The target is the TNase-like domain of Staphylococcal nuclease domain-containing protein 1 from Drosophila melanogaster.

Target sequence: KDFSGTVVEVFNGDAINVRLSNGQVKKVFFSSIRPPRDQRAVVGTDGEEIVKAPPRGKNYRPLYEIPHMFDAREFLRKKLINKKVQCNLDYISPPRENFPEKYCYTVSIGGQNVAEAMVAKGLATCVRYRQDDDQRSSAYDQLIAAEQQAIKGLKGLHAK

Starting minibinder: GYPYTKEQYLAYAEEVMQEALDEGATSEEMYYIMEQALDDYEEMFPDESTKEINAIIKYFREQQ

Predicted complex (target, then binder):
């Protein structure tokens, strides 16, 4: 369930592979955050509108062109590769019709929550939940607070 | 901008997947696009069925 290990690979700003002392490698997703994404069709709310930036002539964008994806992956690589981390299981995101289940963890290095650090830099955003009993990060309130500060400070994804 | 309906989003998502396929996106890129499309759909239309978006995703998974 909970474990520690050495990070051997990072993925797309939302996951890592961690090797345990027994040689087992586990894929670990970060609880309650989303990686940078290609935000082309966003519904505006009262006074809050994310302008769709449609490319003229196409809507597809390769992963390396998604804003801040490189920065998010580099942040994780520089901070975590070959380092020991603690992984605490928060929930299992069940399989969906076209996608396998995901084991979602709070990941810490030196006592620092990695997802919180990413959110604070605007390199990830928080998942929104409709119900109070929806499974989420054990540190969800801290992630939300970090996101609010990143928005206020125009960090990363929140920059003009 | 203007609000998008479910039908407008579905058309957009299909178009993105078709354009990616036409431009030679890798299986990894297609998987990322598909997963993000479903996540975005569920966030925007939490009370709507996912049947249509999943059918679109399945179609494009089968083209690879």
């Amino acid at each position: 369930k909970d474990f520690s290990g050495t990070v051997v690979e990072v993925f797309n700003g939302d996951a890592i592979n961690v090797r345990l002392s027994n040689g087992q490698v586990k894929k670990v997703f970060f609880s309650s955050i989303r990686p940078p994404r290609d935000q082309r069709a966003v519904v505006g709310t009262d006074g809050e509108e994310i302008v769709k930036a449609p490319p003229r002539g196409k809507n597809y964008r390769p992963l390396y062109e998604i804003p801040h994806m490189f920065d998010a992956r580099e942040f994780l690589r520089k901070k975590l590769i070959n380092k020991k981390v603690q992984c605490n299981l928060d929930y299992i995101s069940p399989p969906r019709e076209n996608f396998p289940e995901k084991y979602c963890y709070t990941v810490s290095i030196g006592g620092q929550n990695v997802a919180e650090a990413m959110v604070a830099k605007g390199l990830a955003t928080c998942v929104r939940y409709r119900q109070d009993d929806d499974q989420r990060s054990s540190a969800y309130d801290q992630l939300i607070a970090a996101e609010q500060q990143a928005i206020k400070g125009l960090k990363g994804l929140h920059a003009k | 901008g203007y609000p998008y309906t479910k039908e407008q989003y579905l058309a957009y998502a299909e178009e993105v997947m078709q354009e990616a396929l036409d431009e030679g996106a890798t299986s990894e890129e297609m998987y990322y696009i598909m997963e993000q499309a479903l996540d975005d759909y569920e966030e925007m239309f939490p009370d709507e069925s996912t049947k249509e978006i999943n059918a679109i995703i399945k179609y494009f998974r089968e083209q690879q």

All structures and binding effects here are computed predictions, not experimental findings.

## Design 1

How should a binder with Tyr4 to Asp and Ala20 to Lys rank against the template, the best design so far (here the starting one)?

Result: Slightly below it in predicted binding, so the template stays. Loop position 4 loses its contact with target Ala41. In helix 1, Lys20 lies against target Tyr64 instead of Tyr60, and the binder shifts. Either change could be responsible.

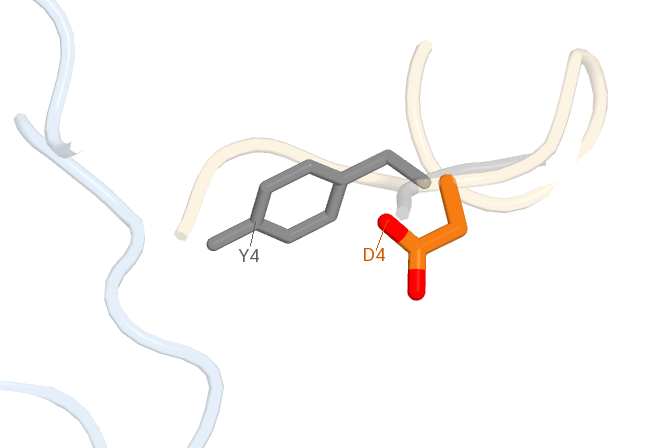
Tyr4 to Asp, with the old binder overlaid on the new pose, the old side chain gray and the new orange; target residues, blue elsewhere, are too distant to appear. The close-ups each come from a single predicted structure, whose polar contacts are dashed; only those that persist from model to model count as bonds in the text.

## Design 2

After Gly1 to Arg, Glu28 to Thr and Glu35 to Tyr, does the binder attach better?

Result: No, it is predicted to attach less well, and the changes are dropped. In helix 2, Glu35 forms salt bridges with target Arg96 and Lys102. Neutral Tyr still touches both but cannot pair with their charges, a plausible cost. The binder also shifts, and its Tyr32 loses contacts. Arg1 gains a hydrogen bond to the backbone of target Gly44, while position 28 stays peripheral.

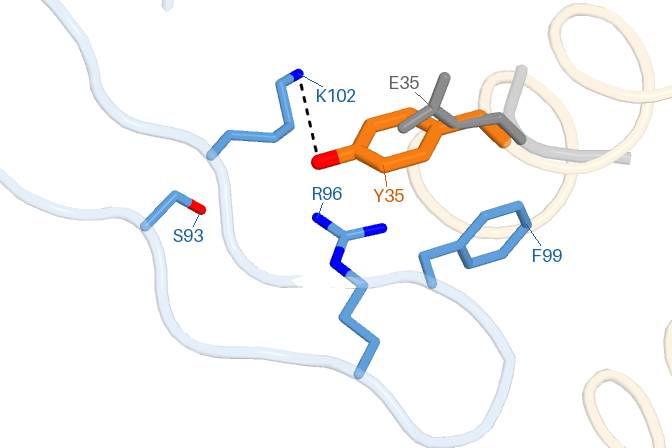
Glu35 to Tyr, with target Arg96, Phe99 and Lys102.

## Design 3

With Pro3 to Met and Glu29 to Val, would the complex be more or less stable?

Result: About equally stable in the model, so the template stands. Val29 in helix 2 still meets target Leu63 but cannot hydrogen-bond to Tyr60. The binder repositions, and Met3 reaches target Val51 and the Lys52 backbone. Gains and losses may cancel.

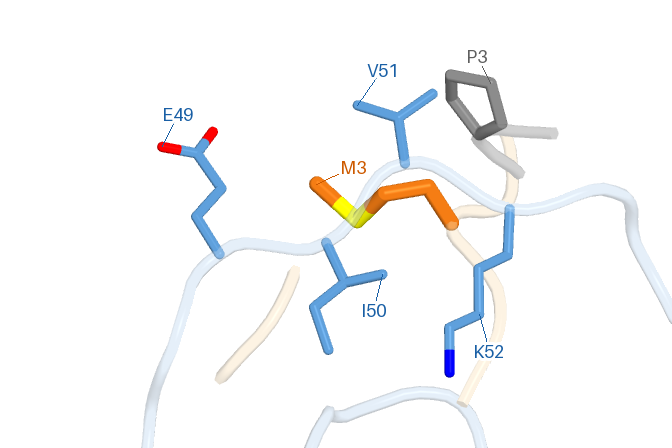
Pro3 to Met, with the old binder overlaid on the new pose, near target Val51 and Lys52.

## Design 4

Does a binder with Ile33 to Asn and Met34 to Val bind more or less avidly?

Result: Far less avidly, by prediction, and neither change is kept. These helix 2 residues originally rest on target Tyr60 and Phe99, respectively. Polar Asn may spoil a hydrophobic contact, and branched Val may weaken the helix, but the variant cannot be placed reliably enough to tell.

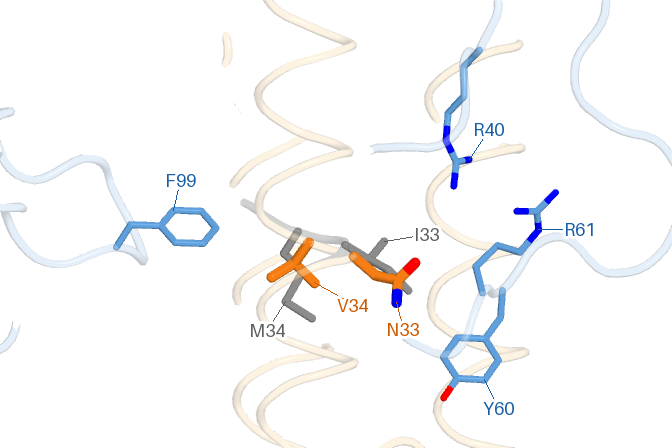
Ile33 to Asn and Met34 to Val, with target Tyr60 and Phe99.

## Design 5

Where do Gln18 to Glu, Glu23 to Asn and Gln36 to Glu together place the binder?

Result: Level in predicted binding with the template, which stays. Asn23 gives up a salt bridge to target Lys58 but still touches Tyr60. Glu36 hydrogen-bonds to the backbone of target Asp38 instead of to Arg34, and position 18 remains outside the interface. The lost bonds appear dispensable in this combination.

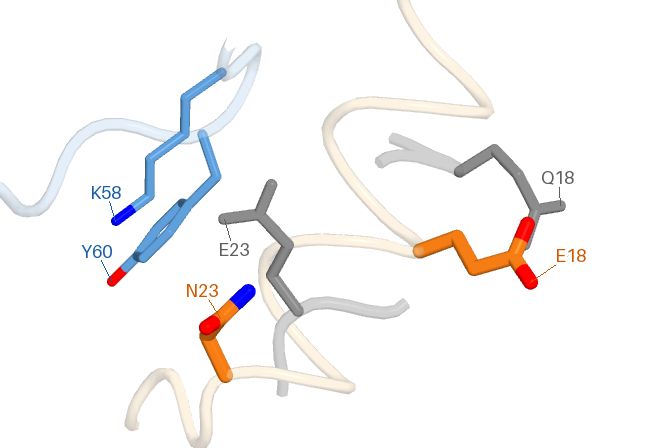
Glu23 to Asn and Gln18 to Glu, with target Lys58 and Tyr60.

## Design 6

Does Asn54 to Leu make the binder attach better?

Result: No, modelled attachment is slightly weaker, so Asn stays. From helix 3, Asn54 touches target Glu97 and hydrogen-bonds to Asn98. Leu, with its nonpolar side chain, only grazes target Glu97, and the missing hydrogen bonds probably explain the small loss.

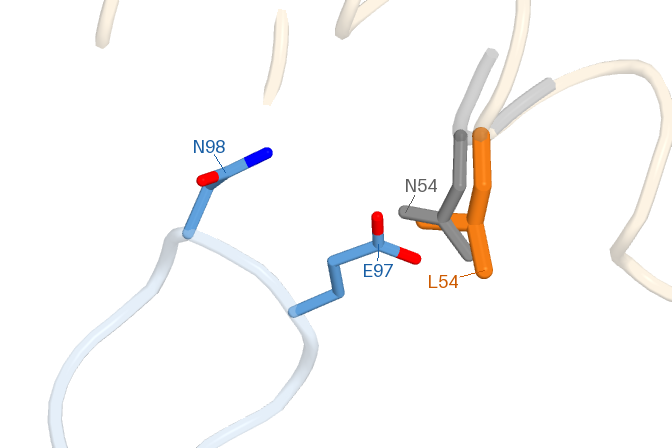
Asn54 to Leu, with target Glu97 and Asn98.

## Design 7

If Tyr32 to Pro goes in, is the complex more or less stable?

Result: About equally stable by computation, and Tyr is retained. Tyr32 lies against target Leu63 and Met69 and hydrogen-bonds to the Pro36 backbone. With Pro, the binder shifts and this position meets target Asn12 and Leu63. Proline usually disrupts helices, and the contacts do not clearly explain why helix 2 tolerates it.

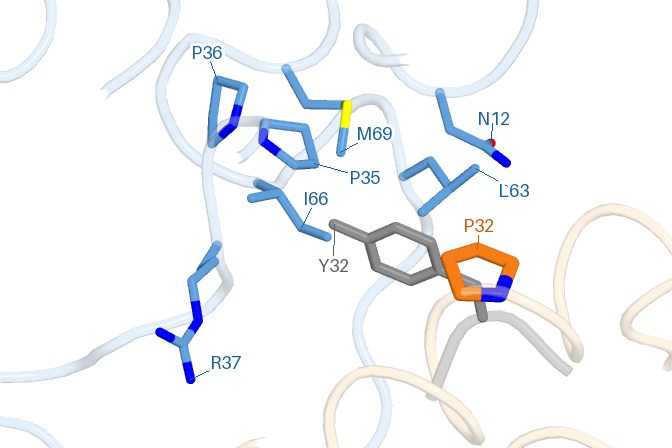
Tyr32 to Pro, with target Asn12, Pro36, Leu63 and Met69.

## Design 8

With Tyr31 to Glu and Met34 to Gly, is binding more or less avid?

Result: More avid, the model predicts, and this becomes the template. Glu31 keeps the contact with target Phe99 but loses Pro100, and Gly34 hardly reaches target Phe99. Less bulk beside that ring, or added negative charge near a basic surface, might help. The contacts alone do not explain the gain or single out either change.

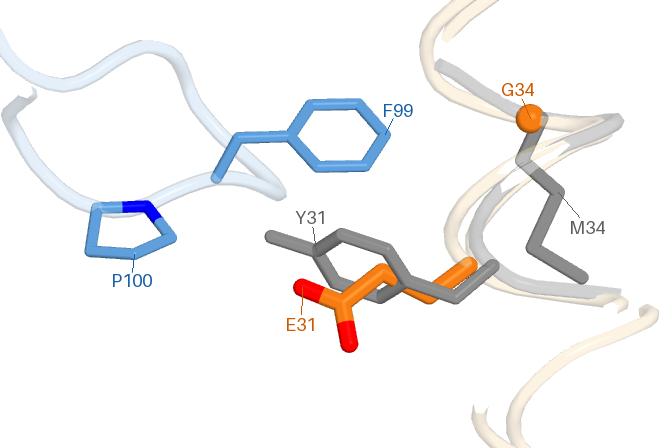
Tyr31 to Glu and Met34 to Gly, with target Phe99 and Pro100.

## Design 9

Is attachment better after Tyr32 to Lys and Arg61 to Ser?

Result: No, it is predicted to be weaker, and both are dropped. Lys32 gains a salt bridge to target Asp14, but leaves Leu63 and Met69 and sits near the target's Lys102, which may repel it. In helix 3, Ser61 loses Arg's hydrogen bond to the backbone of target Asn98. The binder shifts, and either change could contribute.

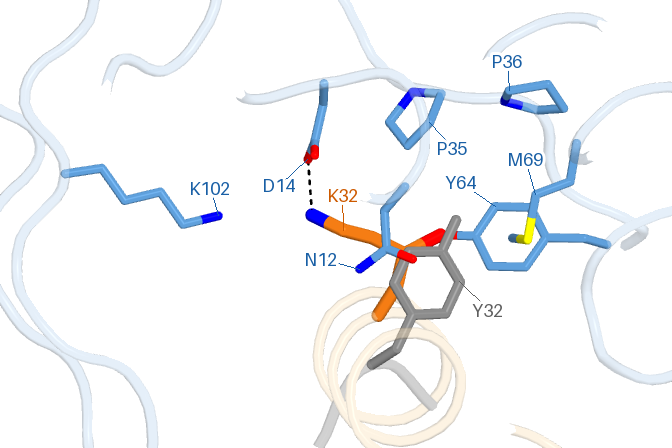
Tyr32 to Lys, with target Asp14, Met69 and Lys102.

## Design 10

Would Lys58 to Tyr in the binder make the complex more or less stable?

Result: Far less stable in the model, so Lys stays. This helix 3 lysine only brushes target Asn98, yet the Tyr variant has no reliable placement on the target. So faint a contact does not explain the loss.

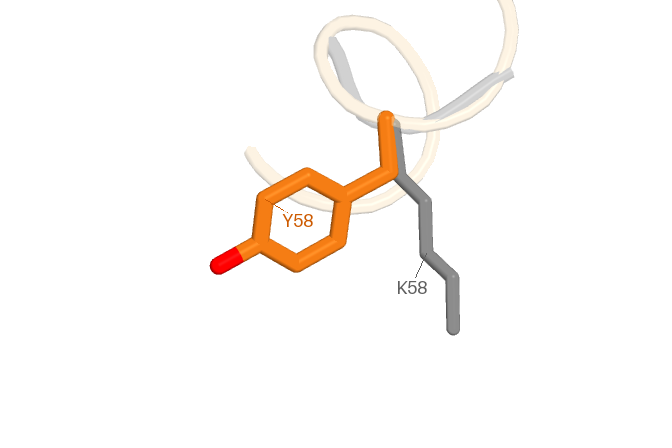
Binder Lys58 to Tyr, with the old binder overlaid on the new pose and no target residue near enough to draw.

## Design 11

How does a binder with Glu29 to Asn and Glu43 to Tyr rank?

Result: Below the template in predicted binding, and it is set aside. Asn29 adds hydrogen bonds to target Tyr60 and the Leu63 backbone. Further along helix 2, Tyr43 trades salt bridges with target Arg34 and Arg37 for contact with target Val43, and the binder moves. Losing the charge may matter, although those bridges also vanish in design 7 without a net cost.

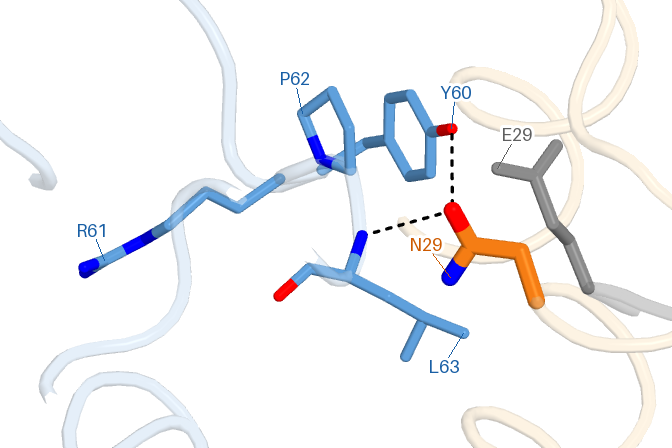
Glu29 to Asn, with target Tyr60 and Leu63.

## Design 12

Does Val16 to Tyr give more or less avid binding?

Result: Slightly more avid, by prediction, and it joins the template. Tyr16 in helix 1 keeps Val's contacts with target Asn59 and Tyr60, and also touches and hydrogen-bonds to target Asp38. Its reach and hydroxyl probably help, though binder Glu15 loses its hydrogen bond to target Asn59.

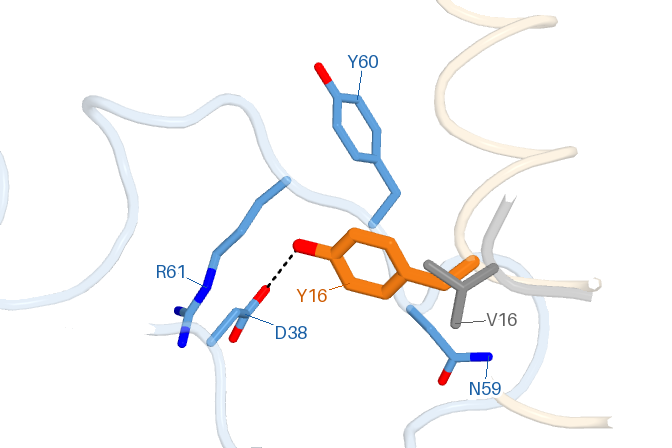
Val16 to Tyr, with target Asp38, Asn59 and Tyr60.

## Design 13

Does the binder attach better with Gly34 to Ser, Thr50 to Asp and Arg61 to Lys?

Result: Yes, it is predicted to, and all three carry forward. Ser34 still only skims target Phe99, position 50 makes no lasting contact, and Lys61 preserves the hydrogen bond to the backbone of target Asn98. These contacts leave the gain unexplained; Ser may steady helix 2 relative to flexible Gly, but no change is tested alone.

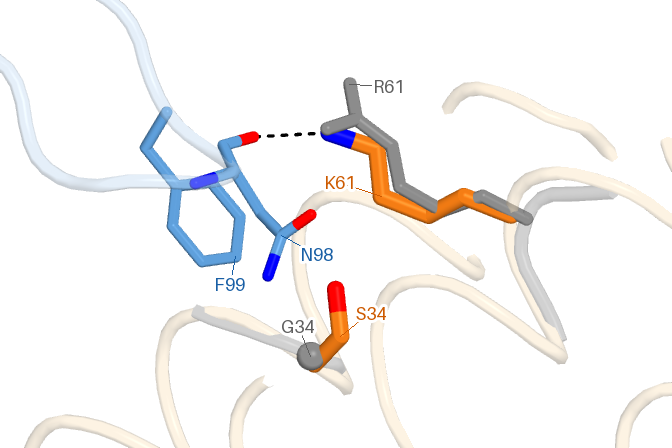
Arg61 to Lys and Gly34 to Ser, with target Asn98 and Phe99.

## Design 14

Is the complex more or less stable with Glu23 to Ala?

Result: More stable by computation, making this the template. Both residues rest against target Tyr60, so the charge seems unnecessary, and Ala may favor the folding of helix 1. New contacts elsewhere could also help: binder Pro3 meets target Val42 and Gly44, and binder Tyr4 hydrogen-bonds to the backbone of target Pro54.

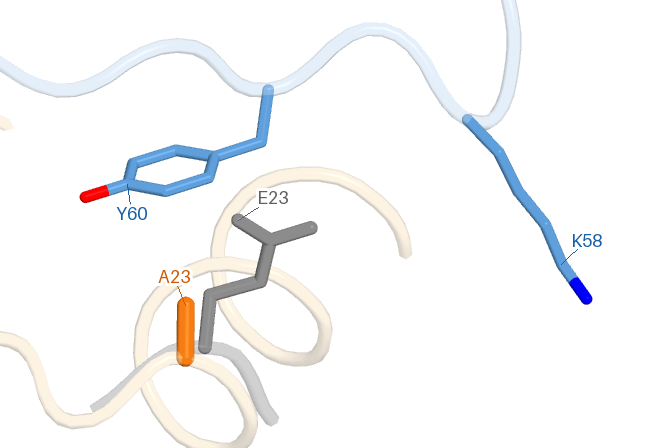
Glu23 to Ala, with target Lys58 and Tyr60.

## Design 15

Where does the Glu35 to Asp variant rank against the template?

Result: Far below it in predicted binding, so Glu stays. Asp retains the salt bridges to target Arg96 and Lys102 and still touches Phe99, so the local contacts do not explain the drop. Its shorter reach or lower helix preference may be to blame, and contacts near the binder's N-terminus also rearrange.

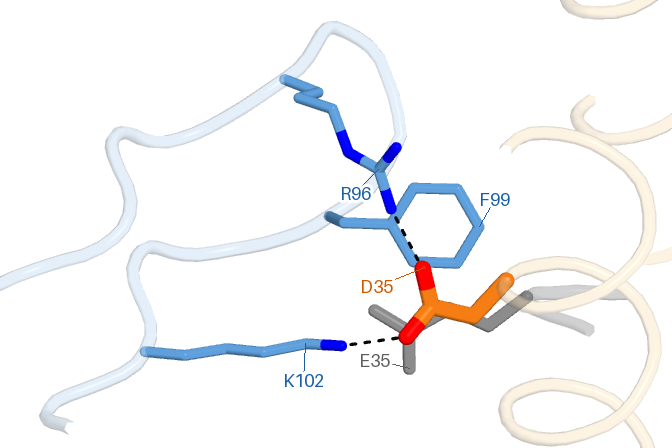
Glu35 to Asp, with target Arg96, Phe99 and Lys102.

## Design 16

After Gly1 to Asn, does the binder attach better?

Result: No, modelled attachment is about as before, and the template is unchanged. Where Gly only grazes the target, Asn1 hydrogen-bonds to target Asp46. Binder Pro3 and Tyr4 lose their recently gained contacts while others form, suggesting an even exchange.

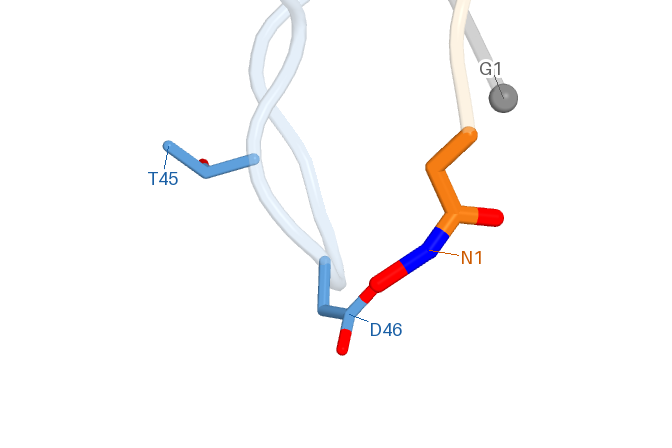
Gly1 to Asn, with target Thr45 and Asp46.

## What the predictions favor

Design 14 is the best overall, with far better predicted binding than the start. It carries Val16 to Tyr, Glu23 to Ala, Tyr31 to Glu, Met34 to Ser, Thr50 to Asp and Arg61 to Lys.

Final sequence: GYPYTKEQYLAYAEEYMQEALDAGATSEEMEYISEQALDDYEEMFPDESDKEINAIIKYFKEQQ

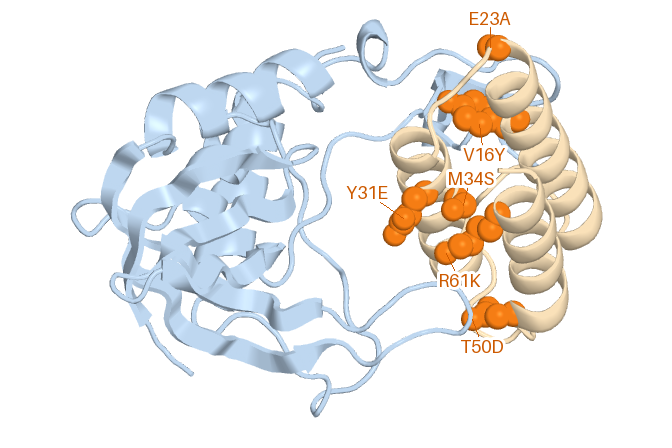
The final complex, with the target pale blue, the binder pale orange and side chains that differ from the start as orange spheres.

The predictions favor an acidic helix 2 facing the target's basic residues. Binder Glu35, Asp39 and Glu42 pair with target Arg96, Glu35 also with target Lys102, and binder Asp40 and Glu43 with target Arg34 and Arg37.

Target Tyr60 is surrounded by binder Tyr16, Glu19, Ala20, Ala23, Glu29 and Ile33, and single changes support a long, hydrogen-bonding aromatic at 16 and a small neutral residue at 23. Target Phe99 meets binder Glu31, Glu35, Leu38 and Ile57, while polar Asn54 and Lys61 on the binder hydrogen-bond to target Asn98. Glu31, a small residue at 34, Asp50 and Lys61 are supported only in combinations.

In the binder, the predictions argue most clearly against Asp at 35 and Tyr at 58, and mildly against Leu at 54. Asn33 with Val34 fares very poorly, and combinations containing Lys32, Tyr35 or Tyr43 also lose ground. Extra contacts at the N-terminus are no reliable route to better predicted binding.